The target was an ArsR family transcriptional regulator from Halobacteria: MTDVRFENGKRVIQRWDTVFSAVAAEPRRQLLVSLLDASPDGTVPLPESAINPNVPANPGTLEQELYHEHLPILADSGFIEWTVDPLVAARGPRFEEVAIVFDALHGVAGEIPDSLVVGCQRLERERQLSGDTGSDSRGRF

The starting binder was an antibody Fv: VH: QVQLVQSGAEVKKPGASVKVSCKAFGYTFTDYYIHWVRQAPGQGLEWVGWIDPLTGKTNYAQKFQGRVTMTRDTSISTAYMELSRLRSDDTAVYYCARRQPGVLTTAIWGQGTMVTVSS VL: DIQMTQSPSSVSASVGDRVTIACRASESVGNNLNWYQQRPGKAPQLLIYAASYLYSGVPSRFSGSGSGTDFTLTINSLQPEDFATYYCQQSKGDPWTFGGGTKLEIK

The two are predicted to dock like this:
């Protein structure tokens, strides 16, 4: 009993580390938000769905970063599925585990410090939308 | 190996309810959404909605809001679609379907369940 | 809701003919456009996904093109087994919507 509880607790901690690692890059956050906004069982195009308008981006460079870093990180954890040709992503079987971060941030959007929001058009819009649209239960951050 | 097997044909009177089942084989049932699509005789395909078997969350087409209920039983890997207050124009074949991995689009369909609503 | 308009509603054609079916979305669906074939008494079968990608096992005489709002399914050198009904379908947004179908009949 004690050994099972210790191993379960360790696994939970590792899953949280995986969730926070997944959201620790803006292309991954942008992609996850795009998937939240899309049909839950549909796809989103890449690199378009990972573009942040506040980051100067060469689409070809972003596409290489997605291929080699961001898509494998999200897919290895089960948060997305993706294909190369066409280059698209969809929600993976564990997507709800990472989605809760965005749901939680959406619920407290008005309390997020200005240093984390002001100056980024996407985040400013998402804070305004969450404050005005109580019917949207999915996080957009 | 992956397949969706649906319950048999139903004949119902107007005002009754029908509950169609879709049993999943060959995969982890909770990993994939189940979509329901219907087709009236001689007519096109019409999306009814989806259920996420992991969470039980659903989304229904507006036309069916208030009359359709989608549920699942994860212990027997089975999704259900119940349609209430049946009308003659609910006569249709009802399909369940899911996404094909690797392609990321709907390619796996149940065989269909004919529901006939007649006086 | 994204409306899908499919034309023509029916086509009469002979074996060996080239057939073209059009599908228009009321707003851009990007490449989230699928084509299904349905034979009488059968469930729909996926032919084309992501507008132009051929599903496994589908003969190469089928092809899809287009993006955004205007899409085309083409059948080159029609075969007897191709007489069926064809549907386009968008998966960009809920509700998923289908075109009205194109019934392909032997002439």
């Amino acid at each position: 009993m004690t050994d099972v509880r210790f191993e379960n607790g360790k696994r939970v901690i590792q899953r949280w580390d995986t969730v926070f690692s997944a959201v620790a890059a803006e292309p991954r956050r942008q992609l996850l938000v795009s998937l939240l906004d899309a049909s839950p069982d549909g796809t989103v195009p890449l690199p378009e769905s990972a573009i942040n308008p506040n980051v100067p981006a060469n689409p070809g460079t972003l596409e290489q970063e997605l291929y080699h870093e961001h898509l494998p990180i999200l897919a290895d954890s089960g948060f997305i599925e993706w294909t190369v040709d066409p280059l698209v992503a969809a929600r993976g079987p564990r997507f709800e585990e990472v989605a809760i971060v965005f749901d939680a941030l959406h619920g407290v959007a008005g309390e997020i410090p200005d240093s984390l929001v002001v100056g980024c058009q996407r985040l400013e819009r998402e804070r305004q939308l969450s404050g005005d649209t109580g019917s949207d239960s999915r996080g957009r951050f | 190996q992956v397949q969706l097997v649906q319950s048999g044909a139903e004949v119902k009177k107007p005002g009754a309810s029908v509950k169609v089942s879709c049993k999943a084989f060959g995969y982890t049932f909770t990993d994939y959404y189940i979509h329901w699509v219907r087709q009236a005789p001689g007519q096109g395909l019409e999306w009814v909605g989806w259920i996420d078997p992991l969470t039980g969350k659903t989304n229904y087409a507006q036309k069916f809001q208030g009359r359709v209920t989608m549920t699942r039983d994860t212990s027997i890997s089975t999704a259900y679609m119940e349609l209430s207050r049946l009308r003659s124009d609910d006569t249709a074949v009802y399909y369940c379907a899911r996404r094909q991995p690797g392609v990321l689009t709907t390619a796996i369909w149940g065989q269909g369940t004919m529901v006939t609503v007649s006086s | 809701d994204i409306q899908m308009t499919q034309s023509p509603s029916s086509v009469s054609a002979s074996v060996g003919d080239r057939v073209t079916i059009a599908c228009r979305a009321s707003e851009s669906v990007g490449n989230n456009l699928n084509w299904y074939q349905q034979r009488p008494g059968k469930a729909p079968q996926l032919l084309i996904y992501a507008a132009s990608y051929l599903y496994s096992g589908v003969p190469s005489r089928f092809s899809g093109s287009g993006s955004g709002t205007d899409f085309t399914l083409t059948i080159n050198s029609l075969q007897p087994e191709d007489f069926a009904t064809y549907y386009c379908q968008q998966s960009k947004g809920d509700p998923w919507t289908f075109g009205g179908g194109t019934k392909l009949e032997i002439k």

The site centred on the target's S39–T43 loop and neighbouring E81–R91 stretch. Target D41 met heavy-chain Y33, H35 and R99 and light-chain W96, while heavy-chain L104 lay across both segments. Residues are numbered sequentially along each chain, not by an antibody scheme. All structures and binding outcomes were computed, not measured.

The first variant combined heavy-chain G102D with light-chain G93S, replacing glycines that grazed target T83 and S39, respectively. With these in place, predicted binding rose, and both were kept. The new side chains stayed just as peripheral, so contacts did not explain the gain; replacing glycine may have steadied the loops.

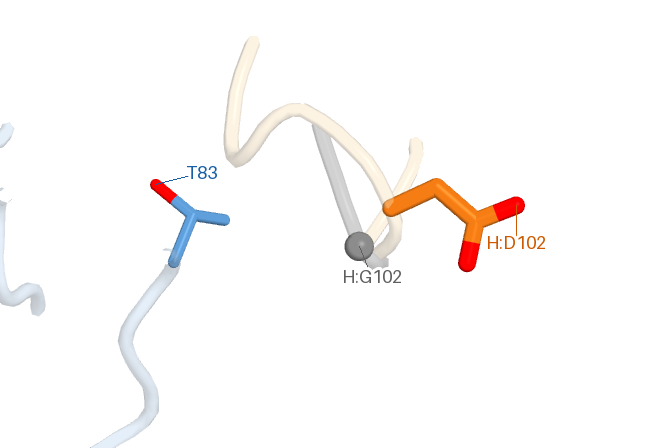
Heavy-chain G102D near target T83, with the old residue gray, the new one orange and the target blue. In every panel, a dashed line is a polar contact in that particular model; only those that persist from model to model count as bonds in the text.

Heavy-chain D102G came next, with light-chain Y53S+K92R. D102 had skimmed target T83, Y53 had hydrogen-bonded to D85 and rested against D85 and P86, and K92 had shared a backbone hydrogen bond with S39. Compared with the best design so far, this binder showed a large loss of predicted affinity. R92 kept the backbone bond, but S53 hardly reached its partners, suggesting that the ring was missed, although the restored glycine may also have contributed.

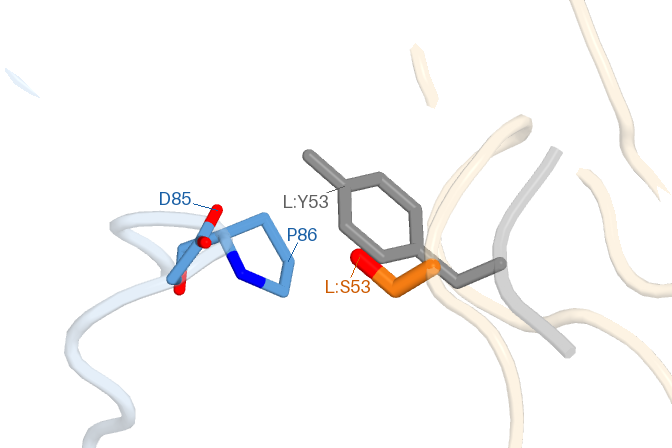
Light-chain Y53S beside target D85 and P86.

Heavy-chain D102E and light-chain S91D altered residues on the fringe of the site, the former near target T83 and the latter near S39 and G42. This variant's modelled binding outperformed the best design so far, and both substitutions were carried forward. Neither acid formed a firm contact, leaving the cause unclear.

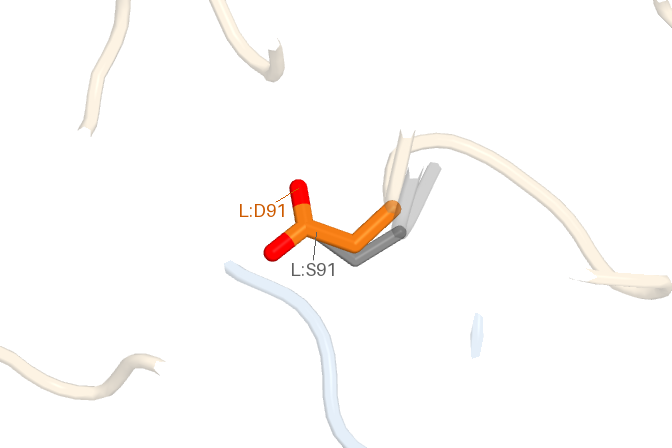
Light-chain S91D, with no target residue near enough to be drawn.

Heavy-chain Y33N+L104Q was paired with light-chain W96H. Y33 had lain against target P40 and D41, L104 had covered T43, E81–T83 and A90, and W96 had hydrogen-bonded to S39 while leaning on D41. Computed binding fell sharply. H96 preserved the tryptophan's contacts, and N33 and Q104 gained hydrogen bonds to target D41 and E81, but gave up packing against P40, W82 and T83. Polar bonds probably compensated poorly for the lost nonpolar surface.

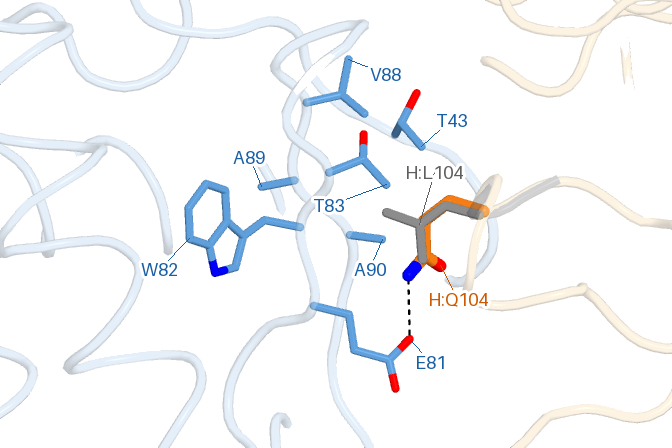
Heavy-chain L104Q among target T43, E81–T83 and V88–A90.

Light-chain N32Q+D94N+W96R changed three hydrogen-bonding residues: N32 had engaged target T43, and the other two S39. The resulting binder showed far lower predicted affinity than the best design so far. R96 formed a salt bridge with target D41, but heavy-chain H35 and R99 lost their bonds to that acid, and Q32 missed the T43 backbone. The new arginine may have displaced an established network.

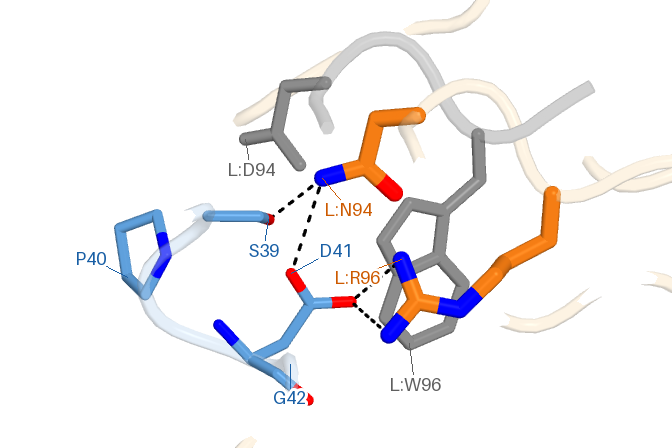
Light-chain D94N+W96R at target S39–G42.

Heavy-chain R99H+L104Y replaced both the leucine spanning the site and the arginine that had salt-bridged target D41 and hydrogen-bonded to the R91 backbone. The variant was predicted to underperform the best design so far by a wide margin. No reliable pose emerged, so lost charge and crowding by tyrosine remained conjectures.

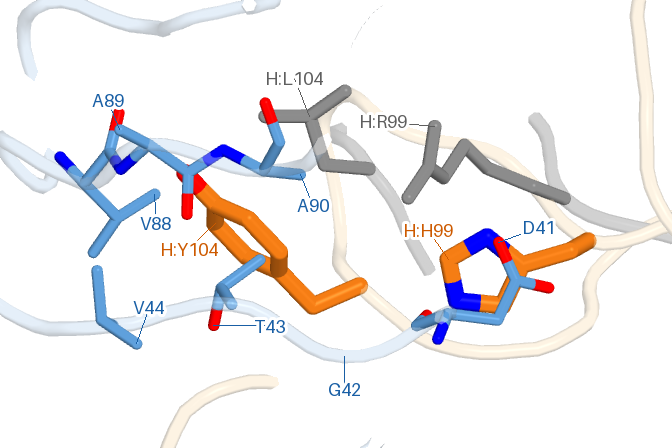
Heavy-chain R99H+L104Y laid onto the earlier design's pose, near target D41–V44 and V88–A90.

Heavy-chain P101N+T105V was combined with light-chain K92Y. P101 had only brushed target E81, T105 had no consistent partner, and K92 had bonded to the S39 backbone. With these substitutions, predicted binding rose, and all three were retained. N101 now lay against E81 and hydrogen-bonded to it, while the salt bridge from heavy-chain R99 to E81 and the backbone bond to S39 disappeared. Pairing an amide with the acid plausibly helped, though its effect was not isolated.

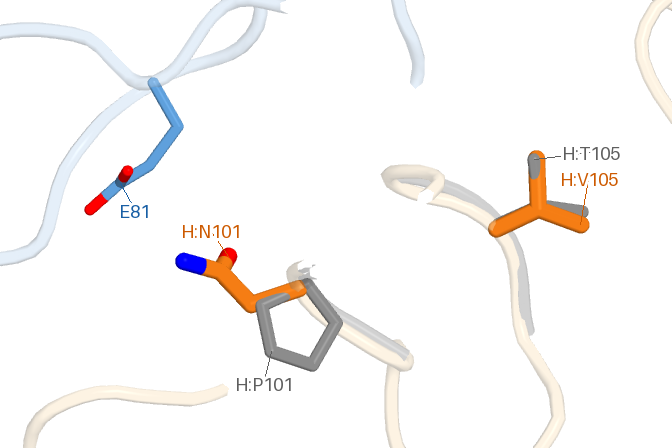
Heavy-chain P101N+T105V with target E81.

In heavy-chain Y33L+D52N, the tyrosine being replaced had covered target P40 and D41, and the aspartate had sat near the like-charged E96. Relative to the best design so far, computed affinity was essentially unchanged, and the pair was not adopted. L33 kept both contacts, suggesting that an aliphatic group could serve here. N52 removed the charge opposition without evident benefit, although opposing effects could have cancelled.

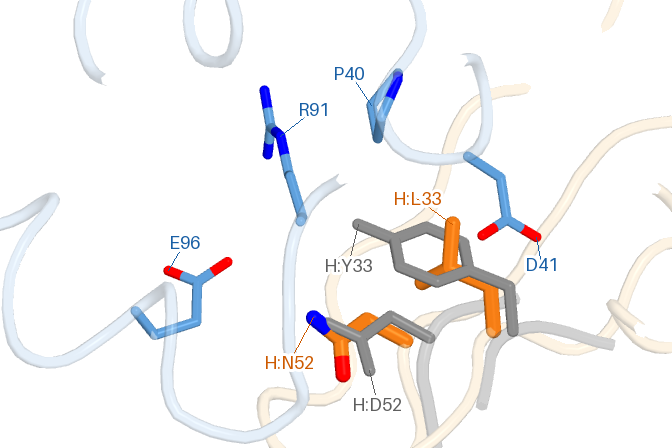
Heavy-chain Y33L+D52N near target P40, D41, R91 and E96.

Heavy-chain R99H was then tried with light-chain S93L, exchanging the arginine bound to target D41 and R91 and a serine at the edge of S39. Modelled binding fell far short of the best design so far. H99 hydrogen-bonded to D41 but supplied neither the salt bridge nor the R91 bond, and heavy-chain N101 lost hold of target E81. Since L93 remained peripheral, the shorter, largely neutral histidine was the likelier cause.

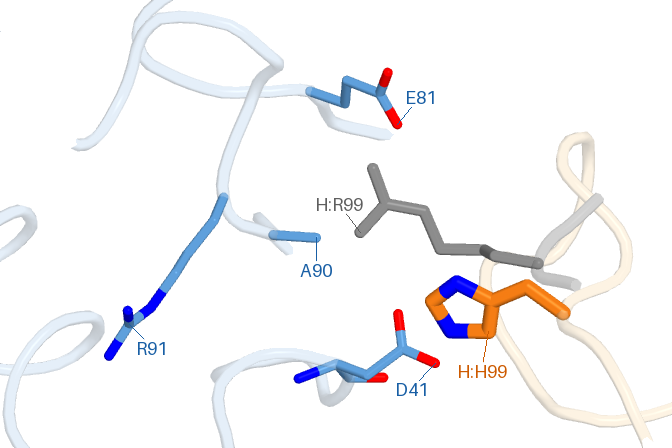
Heavy-chain R99H among target D41, E81, A90 and R91.

Light-chain Y53R+D91T+D94S replaced the ring over target D85 and P86, an acid loosely adjoining S39 and G42, and another hydrogen-bonded to S39. With these in place, predicted binding dropped steeply. Yet R53 salt-bridged D85 and still met P86, and S94 kept the S39 bond. The contacts offered no clear explanation; the ring or either acid may have mattered.

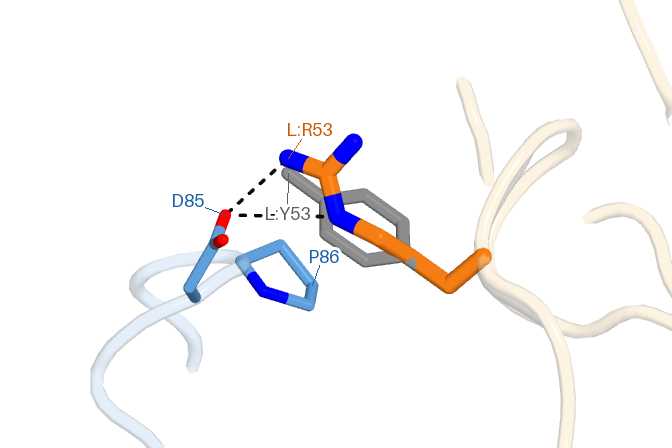
Light-chain Y53R beside target D85 and P86.

Heavy-chain L104F and light-chain W96L changed the leucine over target T43 and E81–T83 and the tryptophan against S39 and D41. Compared with the best design so far, expected affinity was much lower. F104 additionally reached V88 and A90, but L96 lost the S39 hydrogen bond and D41 packing. Bonds from heavy-chain N101 to E81 and light-chain N32 to T43 also vanished. The missing indole, or disturbance by the larger phenylalanine, could have been responsible.

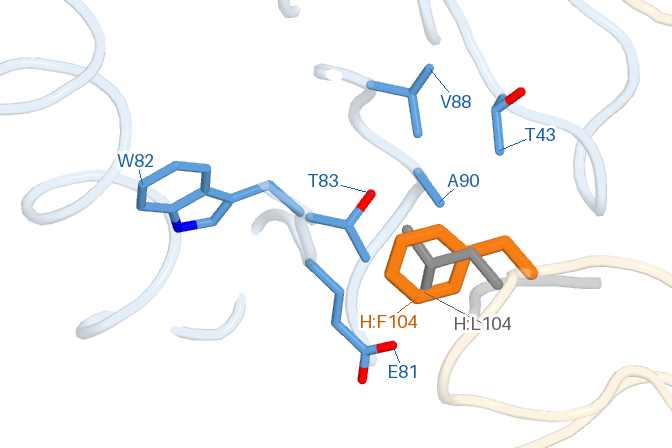
Heavy-chain L104F among target T43, E81–T83, V88 and A90.

Heavy-chain H35E and light-chain D94L replaced hydrogen-bond partners of target D41 and S39, respectively. The variant's computed binding greatly underperformed the best design so far, and the complex could not be modelled with confidence. Glutamate might have repelled D41, and a leucine side chain could not have hydrogen-bonded to S39.

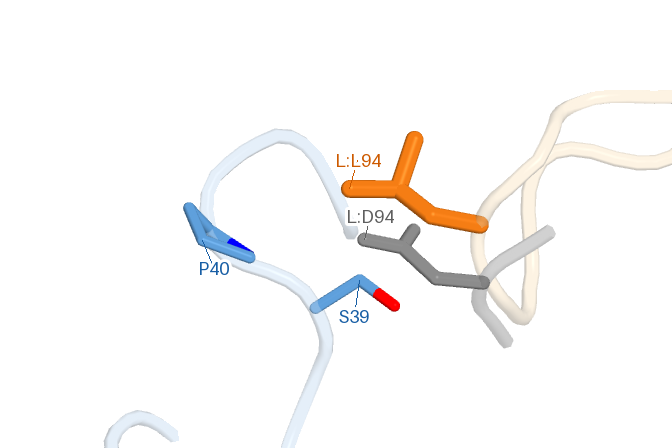
Light-chain D94L near target S39 and P40.

Heavy-chain Y33A+L54F accompanied light-chain N32Y. Y33 had rested on target P40 and D41, L54 had grazed P93, and N32 had bonded to both backbone and side chain of T43. Predicted binding fell heavily. Without a trustworthy pose, lost packing at the alanine and excess bulk near T43 were only possible explanations.

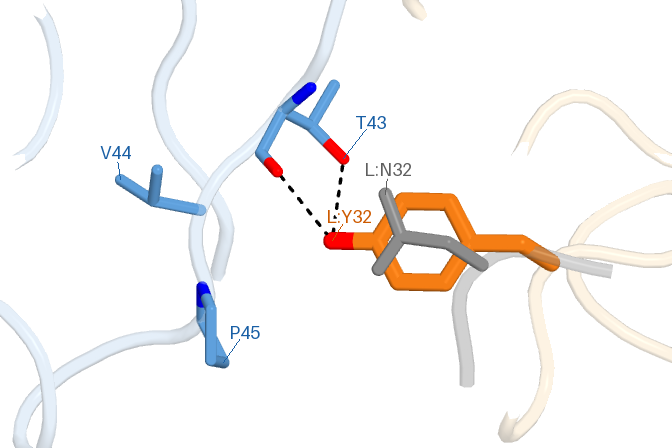
Light-chain N32Y beside target T43, V44 and P45.

Heavy-chain R99Y with light-chain Y92Q exchanged the arginine linking target D41 and R91 and a tyrosine marginal to S39. Against the best design so far, this binder showed a large loss of modelled affinity. Its placement was uncertain, but the result matched both histidine variants in suggesting that D41 needed the arginine's charge or reach.

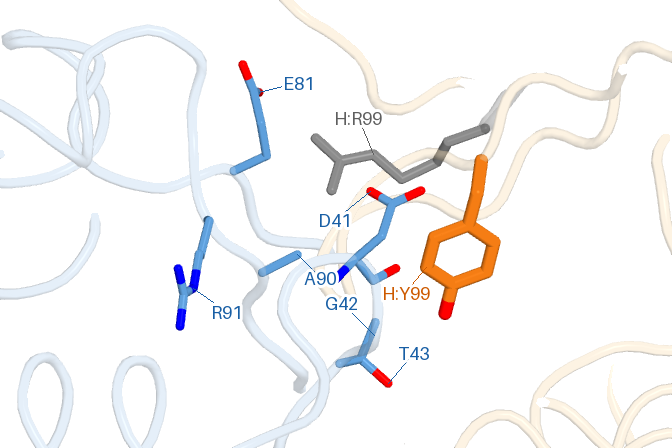
Heavy-chain R99Y laid onto the earlier design's pose, near target D41–T43, E81, A90 and R91.

Heavy-chain W50Y and light-chain Y92S shrank a residue packed against target P40 and one skirting S39. This variant's predicted binding underperformed the best design so far, plainly but not drastically. The contacts looked alike afterwards, leaving the reason open, though the smaller ring may have covered the proline less fully.

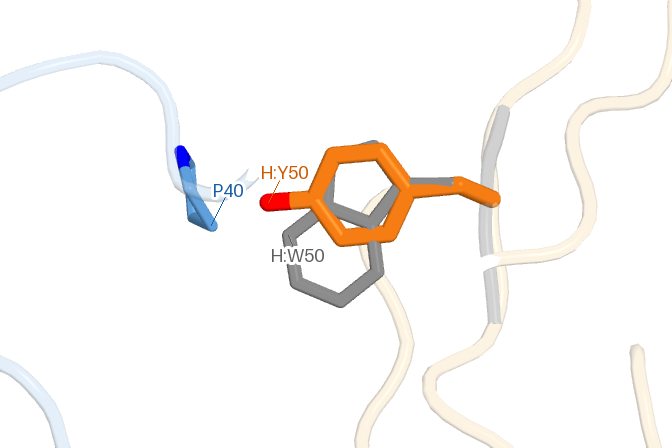
Heavy-chain W50Y beside target P40.

Heavy-chain E102M and light-chain Y53N replaced the acid bordering target T83 and the tyrosine engaging D85 and P86. With both in place, computed binding fell sharply. M102 stayed peripheral, N53 retained P86 but lost D85, and heavy-chain N101 parted from target E81. As in the other variants lacking this tyrosine, its removal was a plausible cause that was never tested alone.

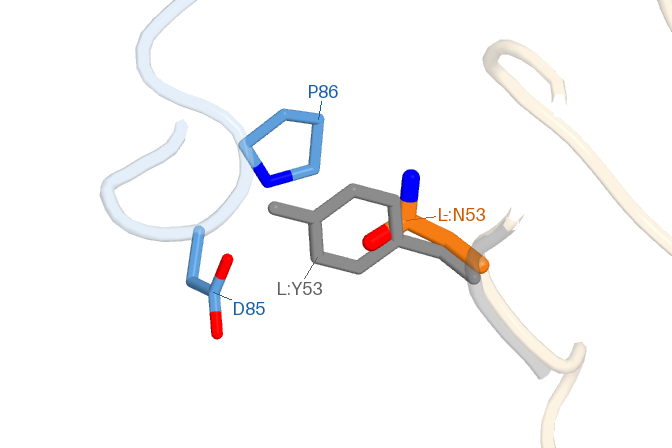
Light-chain Y53N beside target D85 and P86.

The best design overall carried heavy-chain P101N+G102E+T105V and light-chain S91D+K92Y+G93S, and was predicted to bind far better than the start, with a confidently modelled interface: VH: QVQLVQSGAEVKKPGASVKVSCKAFGYTFTDYYIHWVRQAPGQGLEWVGWIDPLTGKTNYAQKFQGRVTMTRDTSISTAYMELSRLRSDDTAVYYCARRQNEVLVTAIWGQGTMVTVSS VL: DIQMTQSPSSVSASVGDRVTIACRASESVGNNLNWYQQRPGKAPQLLIYAASYLYSGVPSRFSGSGSGTDFTLTINSLQPEDFATYYCQQDYSDPWTFGGGTKLEIK

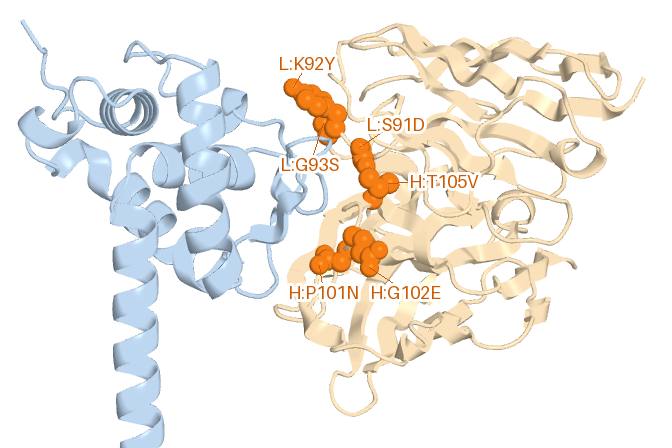
The final complex, with the target pale blue, the binder pale orange and side chains differing from the start as orange spheres.

The predictions favored a binder that surrounded target D41 with heavy-chain R99 for charge, H35 for hydrogen bonding and tyrosine or leucine at position 33 for packing, while heavy-chain W50 covered P40. They favored light-chain D94 and W96 as partners for target S39, the compact amide of light-chain N32 at T43, and the ring and hydroxyl of light-chain Y53 at D85 and P86. Along target E81–T83, the preferred heavy-chain residues were a nonpolar L104 and a hydrogen-bonding N101.

Predicted gains came from grouped substitutions at mostly peripheral positions in the two CDR3 loops, including acids at heavy-chain 102 and light-chain 91. Although no substitution was tested singly, the predictions argued against replacing heavy-chain R99 or L104, or light-chain N32, Y53, D94 or W96, even where the replacement offered a new hydrogen bond or salt bridge.